Shaping a nanobody against a bacterial ABC transporter

The starting design is a 116-residue nanobody modelled against a bacterial ABC transporter, of which the sequence shown may be a single domain. All structures here are computed, and every effect on binding reflects how a prediction rated the interface, with nothing measured. Residues are numbered sequentially along each chain, without an antibody numbering scheme.

Target: MQYQLVLQVPADSLEGFDALLEFEDRLISELAGAGDVDGHDFGSGEINFFIITANPNLAFERCVDLLSHVGLLHHVVAAYRSLNSDEYSVVWPKTFHGEFNVA

Starting design: QVQLQESGGGLVQAGGSLRLSCAASGNTSSITAMGWYRQAPGKEREFVAGIYGDATLYADSVKGRFTISRDNAKNTVYLQMNSLKPEDTAVYYCAALASGELEIYWGQGTQVTVSS

Modelled complex:
């Protein structure tokens, strides 16, 4: 079964277009076949990075060191859905409460 | 296949104002973000301001002095530059991101010169 994992960060957390594209390239490397980066989009004050994966928890685990290195681990919300559903399950942060949306 | 064309550059005294425009053409429906970079002689190109969806972002060096805005009907972004300083002298480039692409589209650049 395939899932969409979303890494959602504040729009101001990656300065400039080149930082955004470099982060996306690093995601491809860190996933190492655990998922395929499907691109990015912009929401209401957020950047969303989309990853198609059979194992969203494993895919997120592969991204943790990168997120920490660039200072995003404490700002990111990671959530996934099956490709057959619009309902998201939040993986990170563990203290997440509220509604996760992709605008 | 996005093309960007800047205009509005020129010579201005320190403390003055200029307004830059960037018109996008081609596959403009694919554009997800637009913004401005600048490059002074002998320096690397640096981010100035951007519109990402409905959010705006500014480099610290221009916060409070520059304002980016967009006219979606014309696929045009503007950079209003107030309280200009000699340090703002540079070639200003319009930049865009497009959906599904991993590269930045660049304009040809417009020169801004701020004299003391």
């Amino acid at each position: 079964m395939q899932y969409q994992l979303v890494l959602q960060v504040p729009a101001d957390s990656l300065e400039g277009f080149d930082a955004l594209l470099e982060f996306e390239d690093r995601l491809i490397s860190e996933l190492a076949g655990a998922g395929d980066v499907d691109g990015h989009d912009f929401g209401s004050g957020e950047i969303n990075f989309f990853i198609i994966t059979a194992n969203p928890n494993l895919a997120f685990e592969r991204c943790v060191d990168l997120l920490s290195h660039v200072g995003l681990l404490h700002h990111v919300v990671a959530a996934y859905r099956s490709l057959n559903s619009d309902e998201y399950s939040v993986v990170w942060p563990k203290t997440f409460h509220g509604e996760f949306n992709v605008a | 296949q996005v093309q960007l064309q800047e205009s509005g550059g020129g010579l201005v005294q320190a403390g003055g104002s200029l307004r830059l425009s960037c018109a996008a053409s081609g596959n403009t429906s694919s554009i997800t973000a637009m913004g401005w970079y600048r490059q002074a002689p002998g320096k690397e190109r640096e981010f100035v301001a951007g519109i990402y969806g409905d959010a705006t972002l500014y480099a610290d060096s221009v916060k409070g002095r520059f304002t980016i805005s967009r006219d979606n009907a014309k696929n045009t972004v503007y950079l209003q530059m107030n309280s200009l300083k000699p340090e703002d002298t540079a070639v200003y480039y319009c930049a865009a991101l497009a959906s599904g692409e991993l590269e930045i589209y660049w304009g040809q650049g417009t020169q801004v010169t701020v004299s003391s």

The nanobody gathers Ala33 of CDR1, Tyr52 of CDR2, and Ala95, Leu97 and Ile104 of CDR3 around Phe17 on a target helix. Its Thr32, Ala33 and Tyr52 also cover Phe42 on a target strand. Framework Tyr37 hydrogen-bonds to target Phe17 and Asp18, while framework Phe47 rests on target Gly16. Each variant is built from the best design so far, called the parent sequence, and compared with it.

The first variant has isoleucine in place of Leu57 and aspartate in place of Ser99. The predicted effect is neutral. In CDR2, Ile57 keeps the leucine's contact with target Asp12 and adds Ala11, while Asp99 in CDR3 finds no steady partner. Small losses at target Asp18 and Glu24 may offset the gain, and neither mutation is retained.

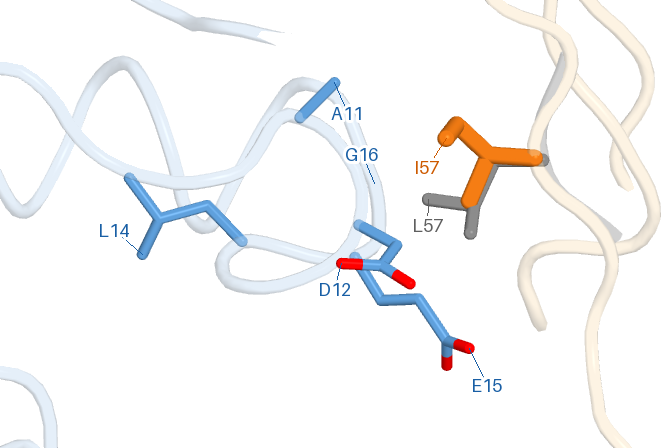
Isoleucine in place of Leu57 beside target Ala11 and Asp12, with the old side chain gray, the new one orange and target residues blue. Here and below, any dashes link polar atoms that lie close in one sampled model; the description keeps to bonds found in a majority of the models.

With proline in place of Thr56 and aspartate in place of Ser99, the calculation again shows no clear preference. Position 56 in CDR2 makes no steady target contact in either form, and Asp99 only grazes target His40. Binder Asp54 loses its hydrogen bond to target Ser44. The parent sequence stands.

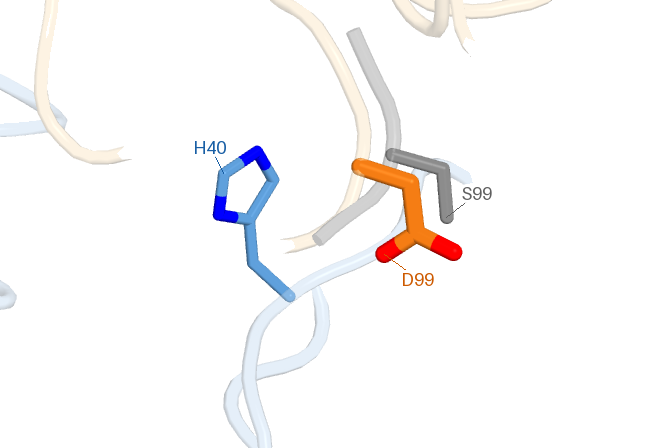
Aspartate in place of Ser99, with target His40.

Valine in place of Leu102 and serine in place of Glu103, both in CDR3, perform about as well as the parent sequence in silico. The shorter valine gives up the contact with target Glu24 and just brushes Leu21, as position 103 does before and after. A leucine against an acidic residue seems to contribute little. Neither mutation is kept.

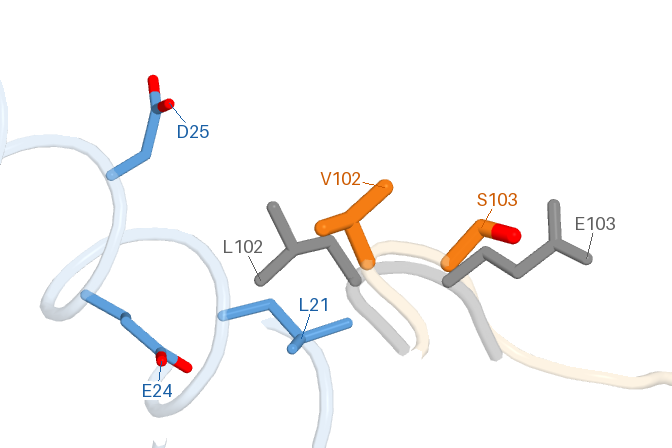
Valine in place of Leu102 and serine in place of Glu103, near target Leu21, Glu24 and Asp25.

Asparagine in place of Ser30, together with arginine in place of Leu102, is expected to enhance affinity. Where the leucine leaned on target Glu24, Arg102 forms a salt bridge with Asp25, matching a long cationic side chain to an acidic stretch of helix. Binder Tyr37 loses its bond to the target Asp18 backbone. Position 30 stays clear of the target, so arginine is the likelier cause, though it is not tested alone. Both mutations enter the parent sequence.

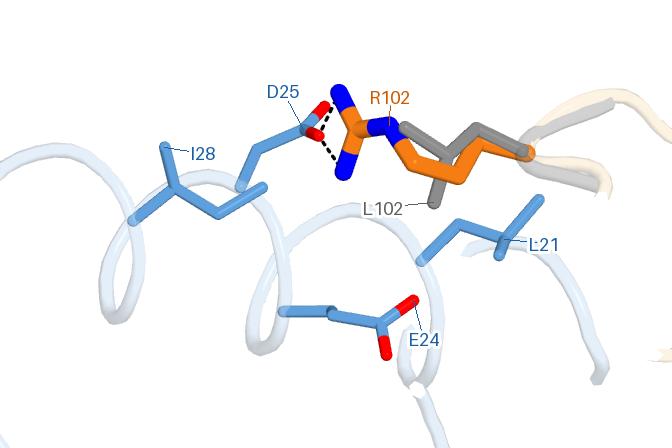
Arginine in place of Leu102, with target Leu21, Glu24, Asp25 and Ile28.

A variant with isoleucine in place of Thr32 and threonine in place of Leu97 underperforms in silico. Ile32 lies against target Phe42 much as threonine did. Leu97, however, spanned target Phe17, Leu20 and Leu21, and the shorter, more polar Thr97 reaches only Phe17. Poorer coverage of this hydrophobic patch probably explains the decline, and the variant is dropped.

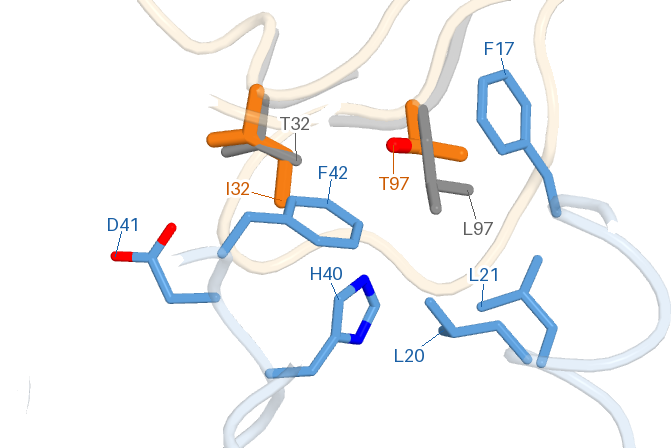
Threonine in place of Leu97 and isoleucine in place of Thr32, around target Phe17, Leu20, Leu21 and Phe42.

Glycine in place of Thr32 and aspartate in place of Ser99 leave predicted binding essentially unchanged. Glycine nearly loses touch with target Phe42, and Asp99 settles against target Asp41 despite their like charges. Meanwhile binder Tyr52 gains contact with target Ala11 and Ile47. Gains and losses appear to balance, and the parent sequence is unaltered.

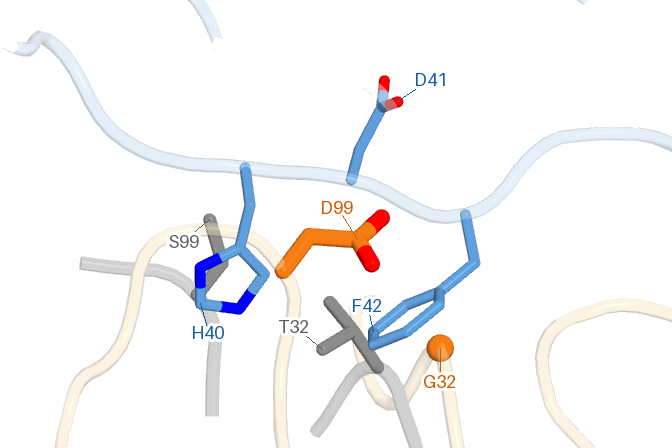
Aspartate in place of Ser99 and glycine in place of Thr32, along target His40, Asp41 and Phe42.

The next variant combines aspartate in place of Tyr52, asparagine in place of Ala95 and isoleucine in place of Leu97. It is strongly disfavored by the calculation and is discarded. No reliable binding arrangement emerges, so the new contacts cannot be read. All three original residues touched target Phe17, and bringing charged or polar groups to that ring plausibly disrupts the hydrophobic core, although the blame cannot be divided.

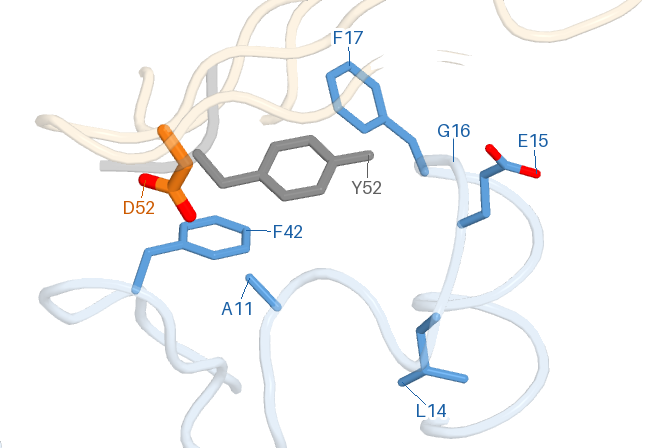
Aspartate in place of Tyr52, laid onto the parent pose near target Gly16, Phe17 and Phe42.

For phenylalanine in place of Tyr52, tryptophan in place of Tyr58 and glycine in place of Ser99, the predicted effect is negative. Phe52 still meets target Phe17 and Phe42 but, lacking a hydroxyl, loses the hydrogen bond to the Gly16 backbone. Positions 58 and 99 remain marginal, skimming target Glu15 and His40 respectively. The missing hydroxyl is the most evident suspect, and the parent sequence stays.

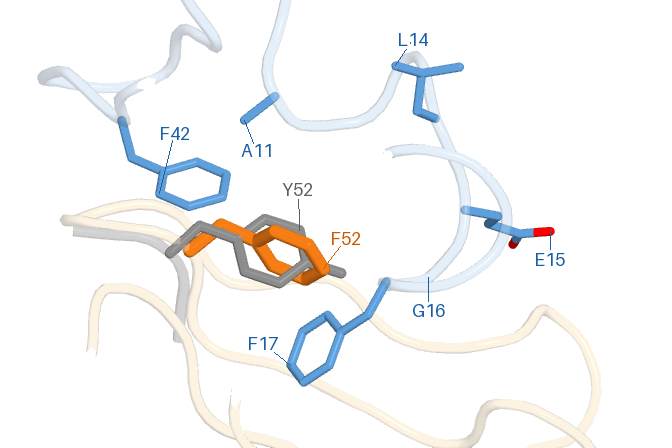
Phenylalanine in place of Tyr52, with target Gly16, Phe17 and Phe42.

Histidine in place of Tyr52, leucine in place of Ser99 and glutamate in place of Arg102 are expected to reduce affinity sharply. The complex is too uncertain for contacts to be assigned. Histidine offers less hydrophobic surface and reach than tyrosine, and Glu102 would bring negative charge toward target Asp25, the arginine's former partner. Either could be damaging, and nothing is carried forward.

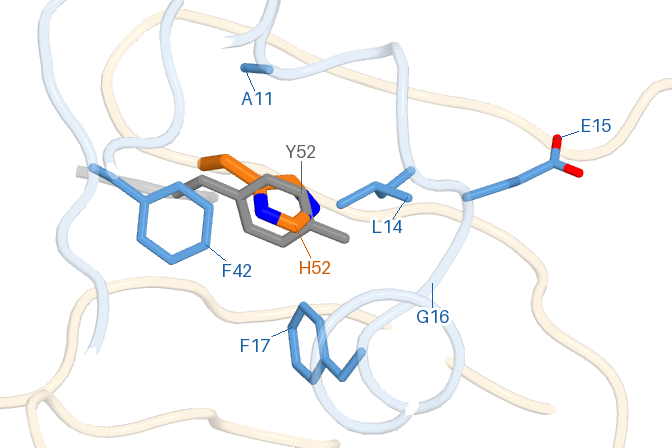
Histidine in place of Tyr52, with target Gly16, Phe17 and Phe42.

Glycine in place of Thr32 and aspartate in place of Ser99 now return with arginine in place of Gly100, and this variant outperforms the parent sequence in silico. Gly100 had no steady partner. Arg100 forms a salt bridge with target Asp38, lies against Phe50 and pairs its backbone with that of His40, fastening CDR3 to the target strand. Since the other two mutations were neutral as a pair, the gain can be credited to arginine in this background. All three are adopted.

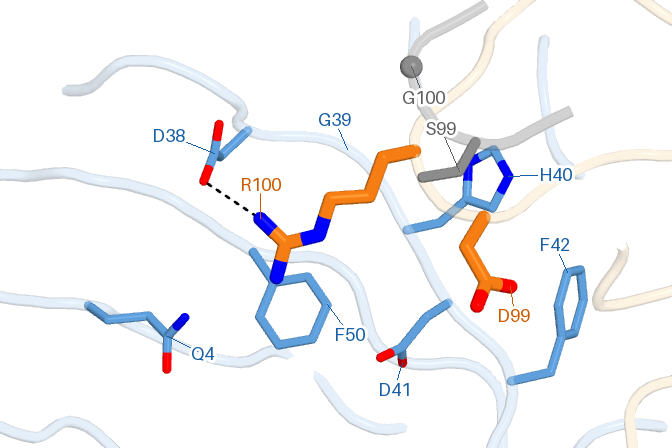
Arginine in place of Gly100 and aspartate in place of Ser99, with target Asp38, His40, Asp41 and Phe50.

The calculation heavily disfavors leucine in place of Ala33, tyrosine in place of Met34 and leucine in place of Arg102. The parent's Arg102 by now bridges to both target Glu24 and Asp25, and leucine forfeits that pairing. Leu33 still touches target Phe17 and Phe42, but binder Tyr52 loses Phe17, which suggests crowding. Tyr34, like the methionine, hardly reaches the target. The variant is set aside.

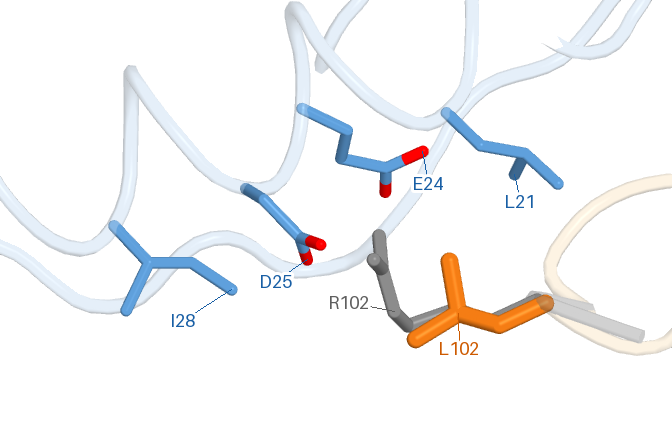
Leucine in place of Arg102, with target Leu21, Glu24, Asp25 and Ile28.

Serine in place of Leu97, threonine in place of Glu101 and lysine in place of Arg102 have a strongly negative predicted effect. Ser97 hydrogen-bonds to target His40 and touches Phe17 and Phe42, but abandons Leu20 and Leu21. Thr101 preserves the backbone bond to target His40. Lys102 rests on target Glu24 without the arginine's salt bridges, so positive charge alone may not suffice. A new salt bridge from framework Arg45 to target Asp18 does not rescue the variant, and the parent sequence remains.

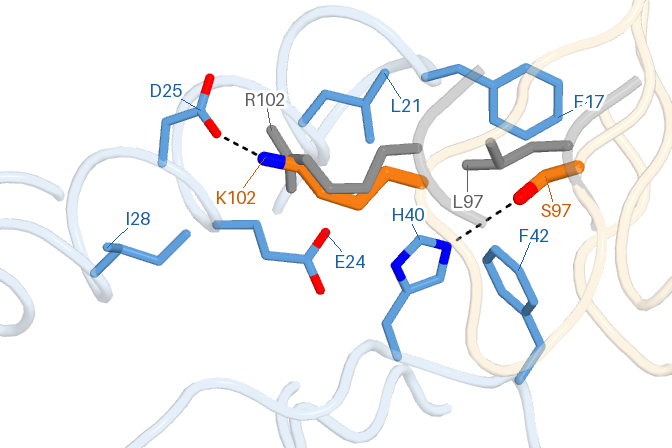
Serine in place of Leu97 and lysine in place of Arg102, near target Phe17, Leu21, Glu24, Asp25 and His40.

With serine in place of Gly32 and lysine in place of Arg100, the design underperforms in silico. Ser32 restores contact with target Phe42, but Lys100 holds none of the arginine's contacts with Asp38, His40 and Phe50. Arginine's flat guanidinium group may suit this mixed acidic and aromatic site better than an amine does. Binder Tyr52 also loses target Ala11 and Ile47. Neither mutation is kept.

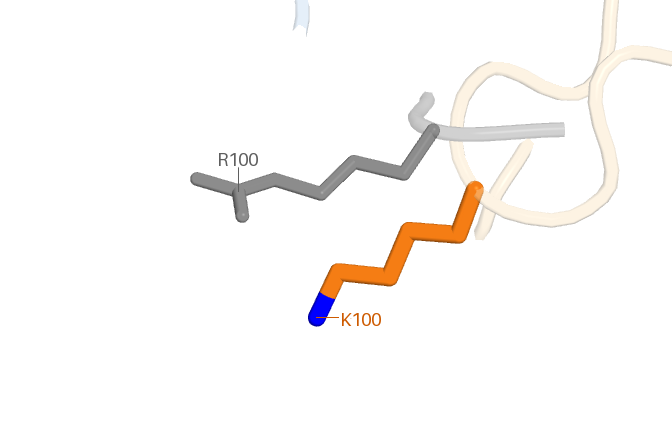
Lysine in place of Arg100, with the parent laid onto the new pose and no target residue near enough to draw.

Phenylalanine in place of Tyr52, this time with aspartate in place of Glu101, is disfavored by the calculation. Phe52 loses the tyrosine's hydrogen bonds to the target Leu14 and Gly16 backbone, along with its contacts to Ala11 and Ile47. Asp101 loses the backbone bond to target His40. Either loss could matter, but both variants carrying Phe52 fall short, strengthening the case for the hydroxyl. The parent sequence is retained.

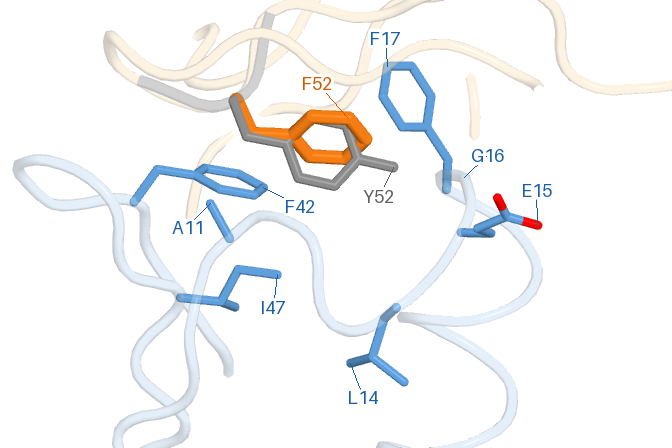
Phenylalanine in place of Tyr52, with target Ala11, Leu14, Gly16, Phe17, Phe42 and Ile47.

Arginine in place of Tyr52, arginine in place of Gly53 and glutamine in place of Glu101 are expected to weaken binding greatly. The nanobody shifts on the target. Arg52 leaves target Phe17 for the strand from His40 to Phe42, Arg53 forms a salt bridge with target Asp41, and Gln101 loses hold of target His40. The new charge pair seems a poor exchange for the aromatic anchor, and the variant is dropped.

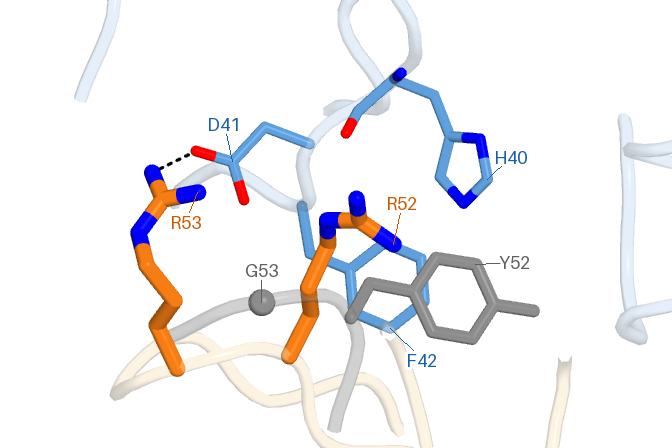
Arginines in place of Tyr52 and Gly53 near target His40, Asp41 and Phe42, with the parent laid onto the new pose.

For proline in place of Thr56 and isoleucine in place of Leu57, the predicted effect is positive, and both are adopted. Ile57 again adds target Ala11 to the Asp12 contact, while Pro56 stays off the target and might stiffen CDR2. Each was part of a neutral variant earlier, so the benefit may depend on their pairing or on the changed parent sequence. The contacts do not settle which.

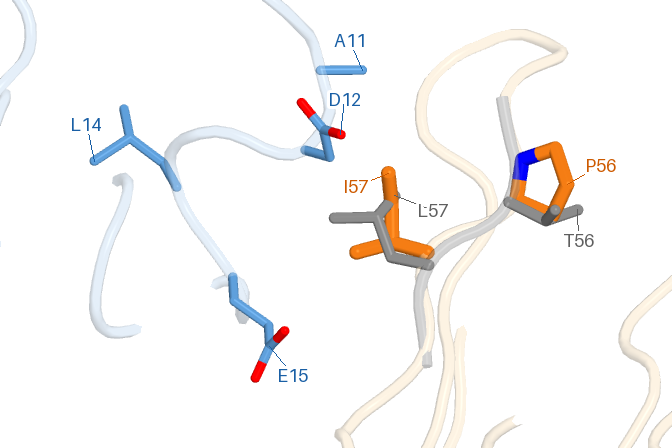
Isoleucine in place of Leu57 and proline in place of Thr56, beside target Ala11 and Asp12.

This last variant is the best overall, with a confidently modelled interface, and it far outperforms the starting design in silico. It carries Asn30, Gly32, Pro56, Ile57, Asp99, Arg100 and Arg102.

Final design: QVQLQESGGGLVQAGGSLRLSCAASGNTSNIGAMGWYRQAPGKEREFVAGIYGDAPIYADSVKGRFTISRDNAKNTVYLQMNSLKPEDTAVYYCAALADREREIYWGQGTQVTVSS

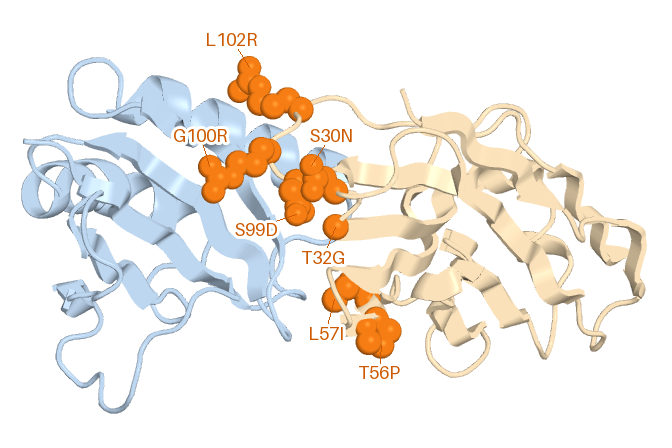
The final complex, with the target pale blue, the binder pale orange and side chains that differ from the start as orange spheres.

Against this target, the predictions favor a hydrophobic core around Phe17, flanked by arginines that reach acidic patches. In the binder, that means tyrosine at 52, with a ring for target Phe17 and Phe42 and a hydroxyl for the nearby loop backbone, and leucine at 97 to cover target Leu20 and Leu21. The best design also keeps small alanines at 33 and 95, Tyr37 bonded to target Asp18, and Ile57 against target Ala11 and Asp12. Arginine is preferred at 100, for target Asp38 and Phe50, and at 102, for target Asp25, with the CDR3 backbone bonded to target His40.

The calculations argue against replacing Tyr52, putting short polar residues at 97, or exchanging either arginine, even for lysine. Added bulk at 33 and 34 is also suspect. Because these mutations all came in combinations, their individual costs remain inferences.